# An antibody Fv against a Bacillaceae DUF2642 protein

The target is a DUF2642 domain-containing protein from Bacillaceae: MTYSFLEEETIYNAMETNSSVSFYVFDHLALGETIITGKTIFIDYNNKHFRLVKDTTEEILYLPFSMISKITK

The starting binder is an antibody Fv: VH: QVQLQQPGAELVKPGASVKLSCKASGYTFTNLNMHWVKQRPGRGLEWIGRIYLLRGTPKYNEKFKSKATLTVDKPSSTAYMQLSSLTSEDSAVYYCARDGEGPFIGPDYWGQGTTVTVSS VL: QAVVTQESALTTSPGETVTLTCRSSTGAITYFSYVNWVQEKPDHLFTGLIGGTSTRAPGVPARFSGSLIGNKAALTITGAQTEDEAIYFCALLSGGIVVFGGGTKLTVL

A model of the two together, with the target as the first chain:
């Protein structure tokens, strides 16, 4: 089971249902994980990125799939 | 085609308030922010704040938190900024600018600005 | 709060390559600073050129490119044209706030 395939399907389903989910995002500069909770509003399959609107701040992020280690509801 | 329509000028008296409009058209009302920016001659650009258009939730530059109030009317796709207790320091050109889409993080389309003149 | 610094003025000639830089007082500018480049032409005409550090807005000529060089953000105009004479602002979009640089006046002679 490929990690990338599972995460992409989960991101797609969260977007289609307009659901807030928590993303475990690896920060290579801090060498640690952060948790970002929000709604996916766009998936850029060609660039392997997605747009996330954070629930707490409504900041819009553009994140690569490769930074996502885990997704929880 | 994306357009942000702002009135050209407002002449107001000190101590009064003014409500500036920014009517968006040419794109689907989306999960985007609208930014407001102040420009005075020789002073560059100052970010006032932004409002999340879908939910009407503002975030302010701390410098402007007591001066500006951001709102949105979703049915008309119009963003508003009210400036209160006007002084000569508030005389400026005020722009709205919408967030870009996809990988374009940050404002892409700008209004032509409203010139606010505060004079007695 | 970051202070964002740009060259105050640069002069170039048609056909030359010119690079404008953008620096933050708080450290290196990264991809996740989501650097924005905005062009101001006469009569307060603002156009977003580059967003998300390197993405051109629709309709922006390919001679404009955004990148990171060392600890700075850069706007490169490859083959400058006379209509590129303008003021260029960079902005950092970190933590949901926007911080503008002071702007660079580009003269094309």
């Amino acid at each position: 089971m490929t990690y990338s395939f599972l995460e992409e399907e989960t991101i797609y389903n969260a977007m289609e249902t307009n659901s807030s989910v928590s993303f475990y995002v690896f920060d290579h500069l801090a060498l640690g994980e952060t948790i970002i909770t929000g709604k996916t509003i766009f998936i850029d399959y060609n660039n392997k990125h997605f747009r996330l609107v954070k629930d707490t701040t409504e900041e819009i992020l553009y994140l690569p799939f490769s930074m996502i280690s885990k997704i929880t509801k | 085609q994306v357009q942000l329509q702002q009135p050209g000028a407002e002449l107001v008296k000190p101590g009064a308030s003014v409500k500036l409009s920014c009517k968006a058209s040419g794109y689907t009302f989306t999960n985007l922010n609208m930014h407001w920016v102040k420009q005075r001659p020789g002073r560059g650009l100052e970010w006032i704040g932004r409002i999340y258009l879908l939910r009407g939730t503002p975030k302010y530059n701390e410098k402007f938190k007591s001066k500006a109030t951001l709102t949105v009317d979703k049915p008309s796709s119009t963003a508003y900024m009210q400036l209160s207790s006007l002084t000569s320091e508030d005389s400026a050109v005020y722009y709205c600018a919408r967030d870009g889409e996809g990988p374009f993080i940050g404002p892409d389309y700008w209004g032509q600005g409203t010139t606010v003149t505060v004079s007695s | 709060q970051a202070v964002v610094t740009q060259e105050s003025a640069l002069t170039t000639s048609p056909g030359e390559t010119v690079t404008l830089t953008c620096r933050s007082s708080t450290g290196a500018i990264t991809y996740f600073s989501y650097v924005n480049w905005v062009q101001e032409k006469p009569d307060h005409l603002f156009t977003g050129l580059i967003g998300g550090t390197s993405t051109r807005a629709p309709g922006v000529p390919a001679r404009f490119s955004g990148s990171l060089i060392g600890n700075k953000a850069a706007l490169t105009i490859t083959g400058a044209q006379t209509e590129d004479e303008a003021i260029y602002f960079c902005a950092l979009l970190s933590g949901g706030i926007v911080v503008f640089g002071g702007g660079t006046k580009l003269t094309v002679l």

All structures here are modeled, so every effect on binding is a prediction rather than a measurement. Numbering runs sequentially along each chain.

The Fv sits mostly against the target's strands. In CDR-H3, the backbones of heavy Gly100, Gly102 and Phe104 hydrogen-bond to target Arg51, while heavy Pro103 and Ile105 rest against target Tyr62. CDR-H2 gathers around target Glu58, and light Phe32 and Tyr34 cover target Leu61, Tyr62, Leu63 and Met67. This design is the initial running best.

## CDR-H3 and its neighbors

Heavy R55G, heavy E101L and light G96K together rank far worse. Glycine cannot keep heavy Arg55's salt bridge to target Glu58, and the other positions originally only graze target Arg51 and Glu59. The variant has no reliable placement, and no single edit can be blamed.

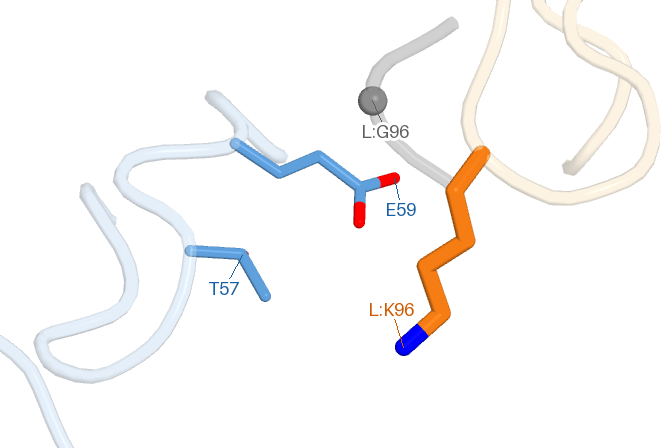
Light G96K near target Thr57 and Glu59, overlaid on the earlier pose, with the old side chain gray, the new orange and the target blue. Throughout, dashed lines are the polar contacts of just the one model drawn; the discussion ignores those that don't recur across predictions.

Heavy G100D with heavy P103G has a strongly negative predicted effect. One edit alters a residue whose backbone bonds to target Arg51, and the other removes the ring lying against target Tyr62. No dependable pose emerges.

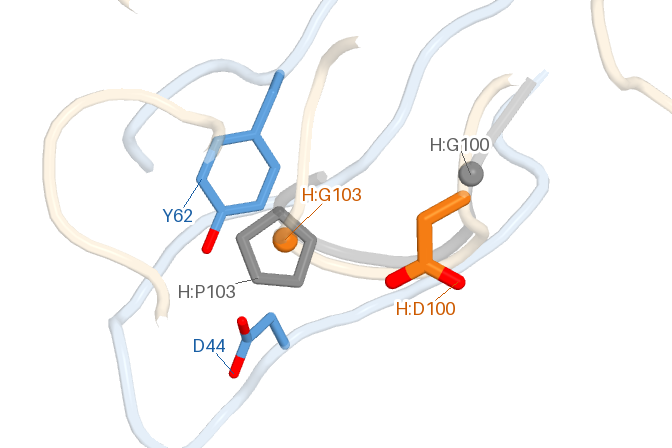
Heavy P103G and G100D with target Asp44 and Tyr62.

Alone, heavy G100D ranks worse. Aspartate might seem a natural partner for target Arg51, but the pose becomes uncertain, perhaps because the backbone bond needs glycine's compactness. The steeper fall in the previous variant suggests that P103G carries its own cost.

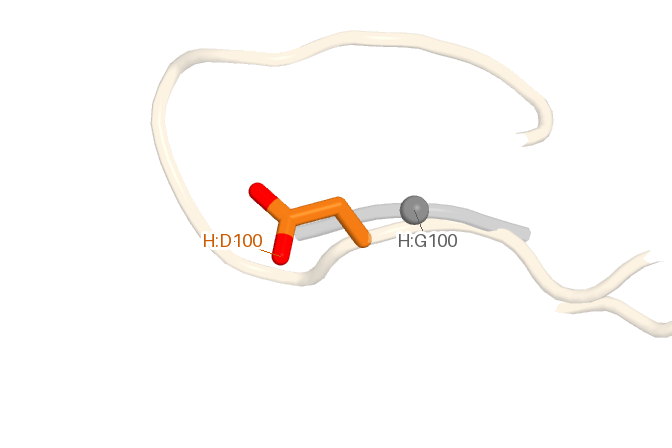
Heavy G100D, with no target residue close enough to draw.

The combination of heavy Y52V, D99M and F104D is expected to hurt greatly. It shrinks heavy Tyr52, which covers target Val53 and Glu58, replaces an aspartate that skims target Ile60, and puts charge where heavy Phe104 bonds to target Arg51. Docking is unresolved, and the effects cannot be separated.

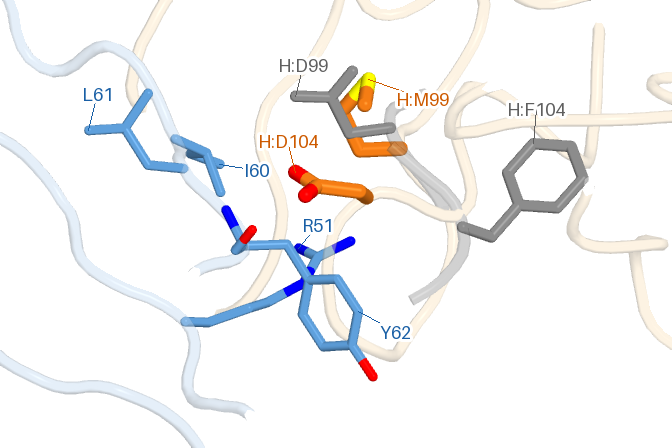
Heavy F104D and D99M, overlaid on the earlier pose, with target Arg51, Ile60, Leu61 and Tyr62.

Heavy R50Q, G100D and G102Q rank far worse, with no settled pose. They replace the arginine bonded to target Thr57's backbone and both glycines bonded to target Arg51, disturbing separate anchors at once.

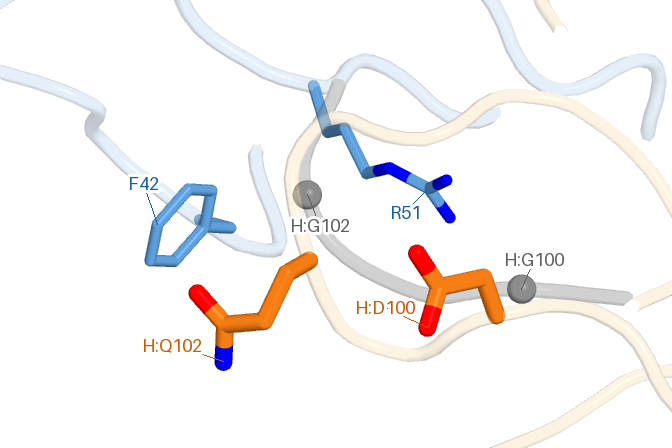
Heavy G102Q and G100D, overlaid on the earlier pose, near target Phe42 and Arg51.

For heavy G102L alone, the predicted effect is strongly negative. The original backbone bond to target Arg51 gives way to an uncertain pose. A side chain here probably crowds the target or disfavors the loop's turn. The starting design remains the running best.

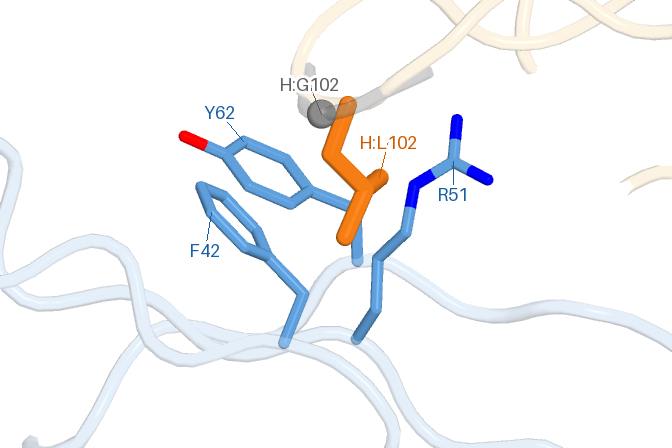
Heavy G102L among target Phe42, Arg51 and Tyr62.

## The light-chain edge and the Glu58 strand

Heavy F104Y with light Y31S ranks better and becomes the running best. Heavy Tyr104 keeps the backbone bond to target Arg51. Light Tyr31 only brushes target His49 and Tyr62, whereas serine hydrogen-bonds to target Asp27, and neighboring light Phe32 gains target Val25 and Thr34. The smaller residue may let CDR-L1 settle closer, though neither edit is tested alone. Heavy Arg55 also ends up near the like-charged target Lys39.

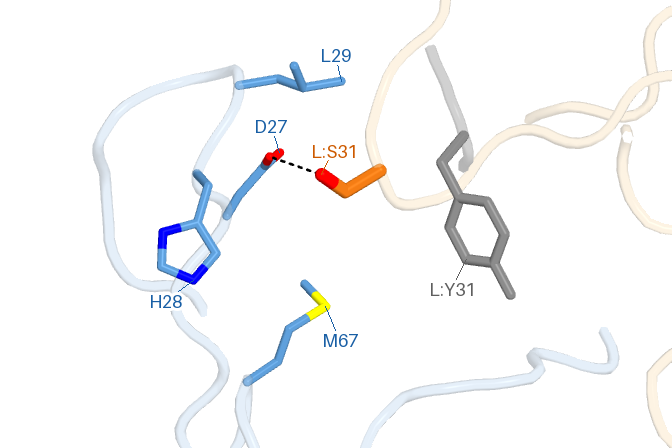
Light Y31S with target Asp27, His28, Leu29 and Met67, the old binder overlaid on the new pose.

Heavy R50K, heavy G100D and light G96Y are expected to hurt badly. They shorten the donor to target Thr57's backbone, repeat the aspartate at the target Arg51 contact, and add bulk beside target Glu59. With no trustworthy pose, their shares are unknown.

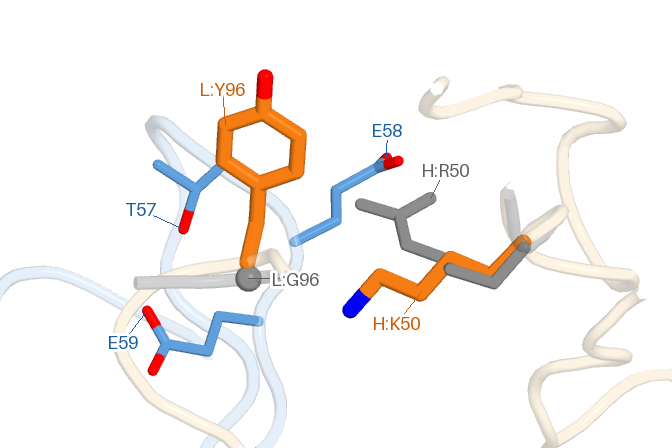
Light G96Y and heavy R50K, overlaid on the earlier pose, near target Thr57, Glu58 and Glu59.

Heavy N33H, in CDR-H1, is expected to help and is carried forward. Asparagine hardly reaches target Ile60, while histidine lies against it and hydrogen-bonds to target Glu58's backbone. A compact polar ring seems to suit a spot where exposed backbone adjoins a hydrophobic side chain. Heavy Arg55 also no longer sits near target Lys39.

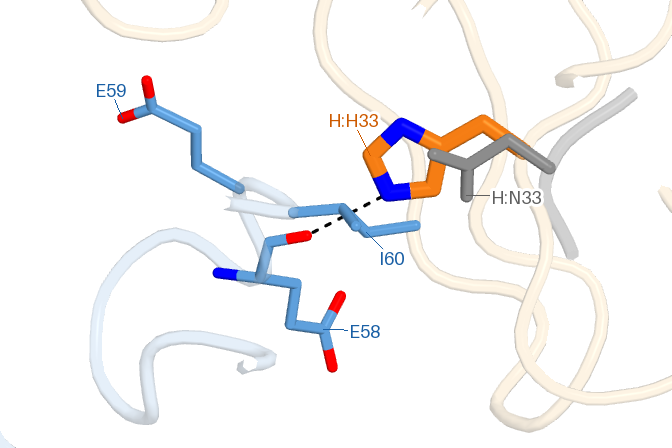
Heavy N33H beside target Glu58, Glu59 and Ile60.

Heavy Y52K ranks far worse. Lysine could in principle pair with target Glu58, but the model finds no convincing arrangement. Tyrosine's broad contact with target Val53 and Glu58 probably matters more than added charge.

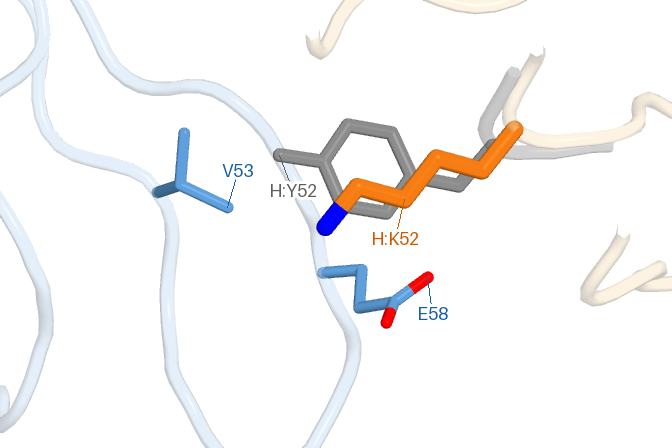
Heavy Y52K with target Val53 and Glu58.

The predicted effect of heavy H33F, light S31Y and light G95K is sharply negative. Phenylalanine keeps target Ile60 but cannot bond to Glu58's backbone. Tyrosine keeps target Met67 but loses serine's bond to Asp27, and lysine makes only glancing contact with target Glu59. Hydrophobic contacts with the target also thin out elsewhere, including heavy Asn31 with Ile41 and light Phe32 with Leu61.

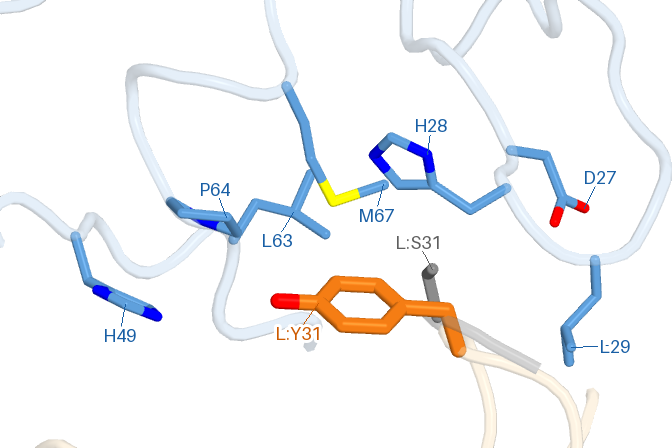
Light S31Y amid target Asp27, His28, Leu29, His49, Leu63, Pro64 and Met67.

Heavy H33F with light I29M ranks worse. Light residue 29 stays marginal to target Leu29, while phenylalanine again gives up the bond to target Glu58. Heavy Tyr104 regains a backbone bond to target Arg51, but heavy Asn31 leaves target Ile41 and heavy Arg55 approaches target Lys39. H33F is the likelier cause, though it is not isolated.

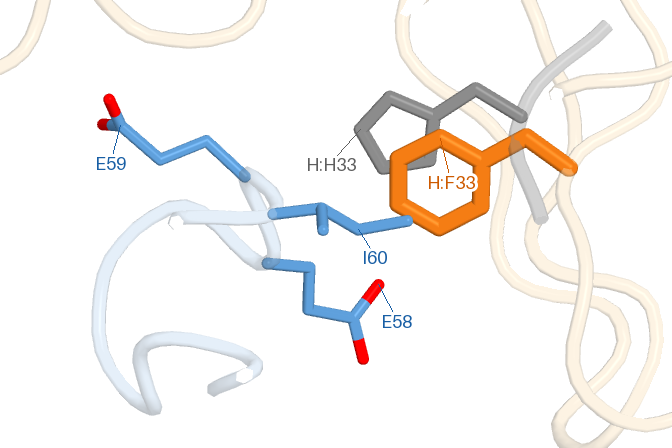
Heavy H33F beside target Glu58, Glu59 and Ile60.

## The heavy loops around Glu58 and Arg51

Heavy R55Y and P103L together are expected to hurt severely, leaving the pose undetermined. They remove a salt bridge to target Glu58 and the proline against target Tyr62. Leucine is also hydrophobic, but may not hold the loop in the same shape.

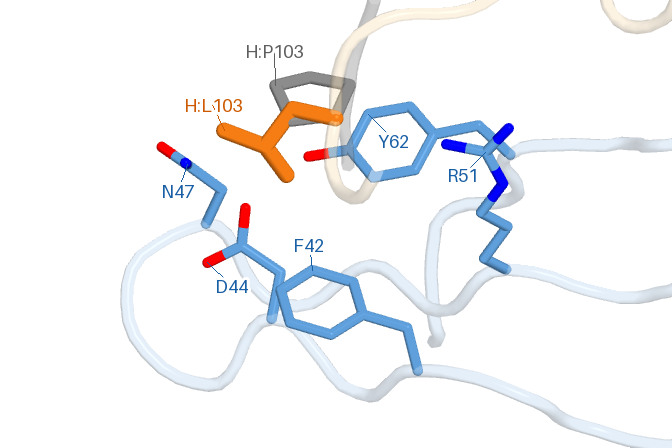
Heavy P103L with target Phe42, Asp44, Asn47, Arg51 and Tyr62.

Heavy R55K, P58A and D108E have a positive predicted effect, giving a new running best. Heavy Lys55 drops arginine's salt bridge to target Glu58 and sits near target Lys39, but heavy Arg50 takes over the bridge. Heavy positions 58 and 108 have no consistent target contact before or after. The change of partner may favor Glu58 recognition, but no individual edit can be credited.

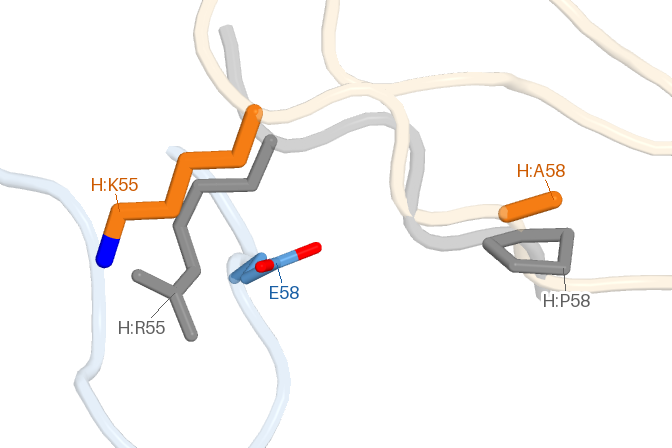
Heavy R55K and P58A with target Glu58.

Heavy G100M with E101D ranks far worse. Heavy Asp101 forms a salt bridge to target Arg51, which glutamate only skirts, and heavy Lys55 is no longer near target Lys39. However, heavy Met100 loses glycine's backbone bond to Arg51. Together with G100D, this suggests that the bond matters more than the new charge pair.

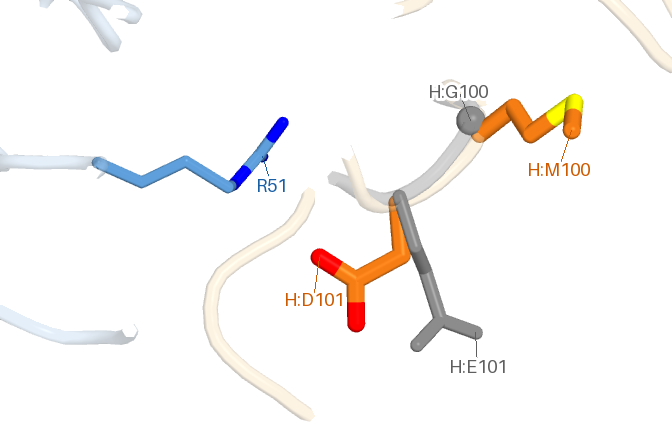
Heavy G100M and E101D with target Arg51.

Heavy H33W is expected to hurt, so histidine stays. Tryptophan retains the bond to target Glu58's backbone and spreads over Glu58, Glu59 and Ile60, while heavy Lys55 gains a bridge to Glu58. Light Gly95, however, loses its backbone bond to target Glu59. The larger ring may crowd this strand, though the contacts do not fully explain the result.

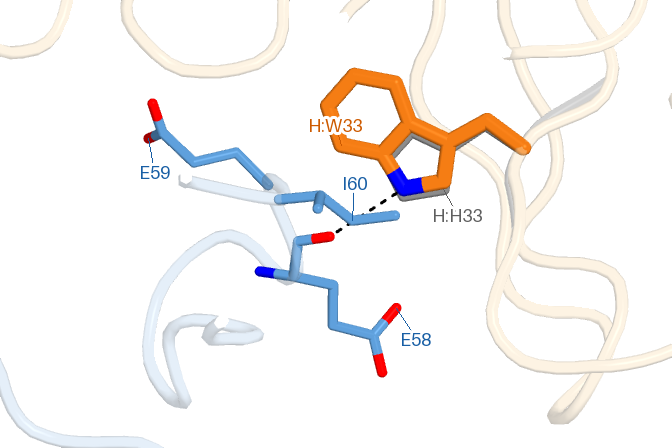
Heavy H33W along target Glu58, Glu59 and Ile60.

## The whole interface

The overall best carries heavy N33H, R55K, P58A, F104Y and D108E, plus light Y31S. It ranks far better than the start, and its interface is predicted with confidence.

Its sequence is: VH: QVQLQQPGAELVKPGASVKLSCKASGYTFTNLHMHWVKQRPGRGLEWIGRIYLLKGTAKYNEKFKSKATLTVDKPSSTAYMQLSSLTSEDSAVYYCARDGEGPYIGPEYWGQGTTVTVSS VL: QAVVTQESALTTSPGETVTLTCRSSTGAITSFSYVNWVQEKPDHLFTGLIGGTSTRAPGVPARFSGSLIGNKAALTITGAQTEDEAIYFCALLSGGIVVFGGGTKLTVL

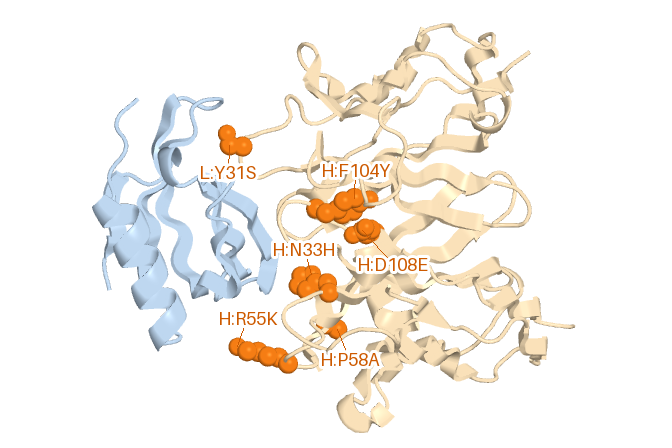
The final complex, target pale blue and binder pale orange, with side chains that differ from the start as orange spheres.

## What this target wants

At target Arg51, the predictions favor backbone hydrogen bonds from heavy Gly100 and Gly102, with heavy Pro103 and Ile105 against target Tyr62.

Along target Thr57 to Ile60, they favor a compact donor ring at heavy 33, an aromatic at heavy 52, and heavy Arg50 reaching both Thr57's backbone and Glu58's charge. Heavy Thr57 and light Gly95 add hydrogen bonds to this stretch.

On the light side, they favor a small polar residue at 31 for target Asp27. Beside it, light Phe32 covers the hydrophobic patch of target Val25, Ile36, Leu63 and Met67, and light Tyr34 meets target Leu61 and Tyr62's backbone.

The predictions disfavor side chains at heavy 100 and 102, lysine at heavy 52, tryptophan at heavy 33, and probably the loss of heavy Pro103. Variants that gain a salt bridge while giving up a backbone bond can still rank worse.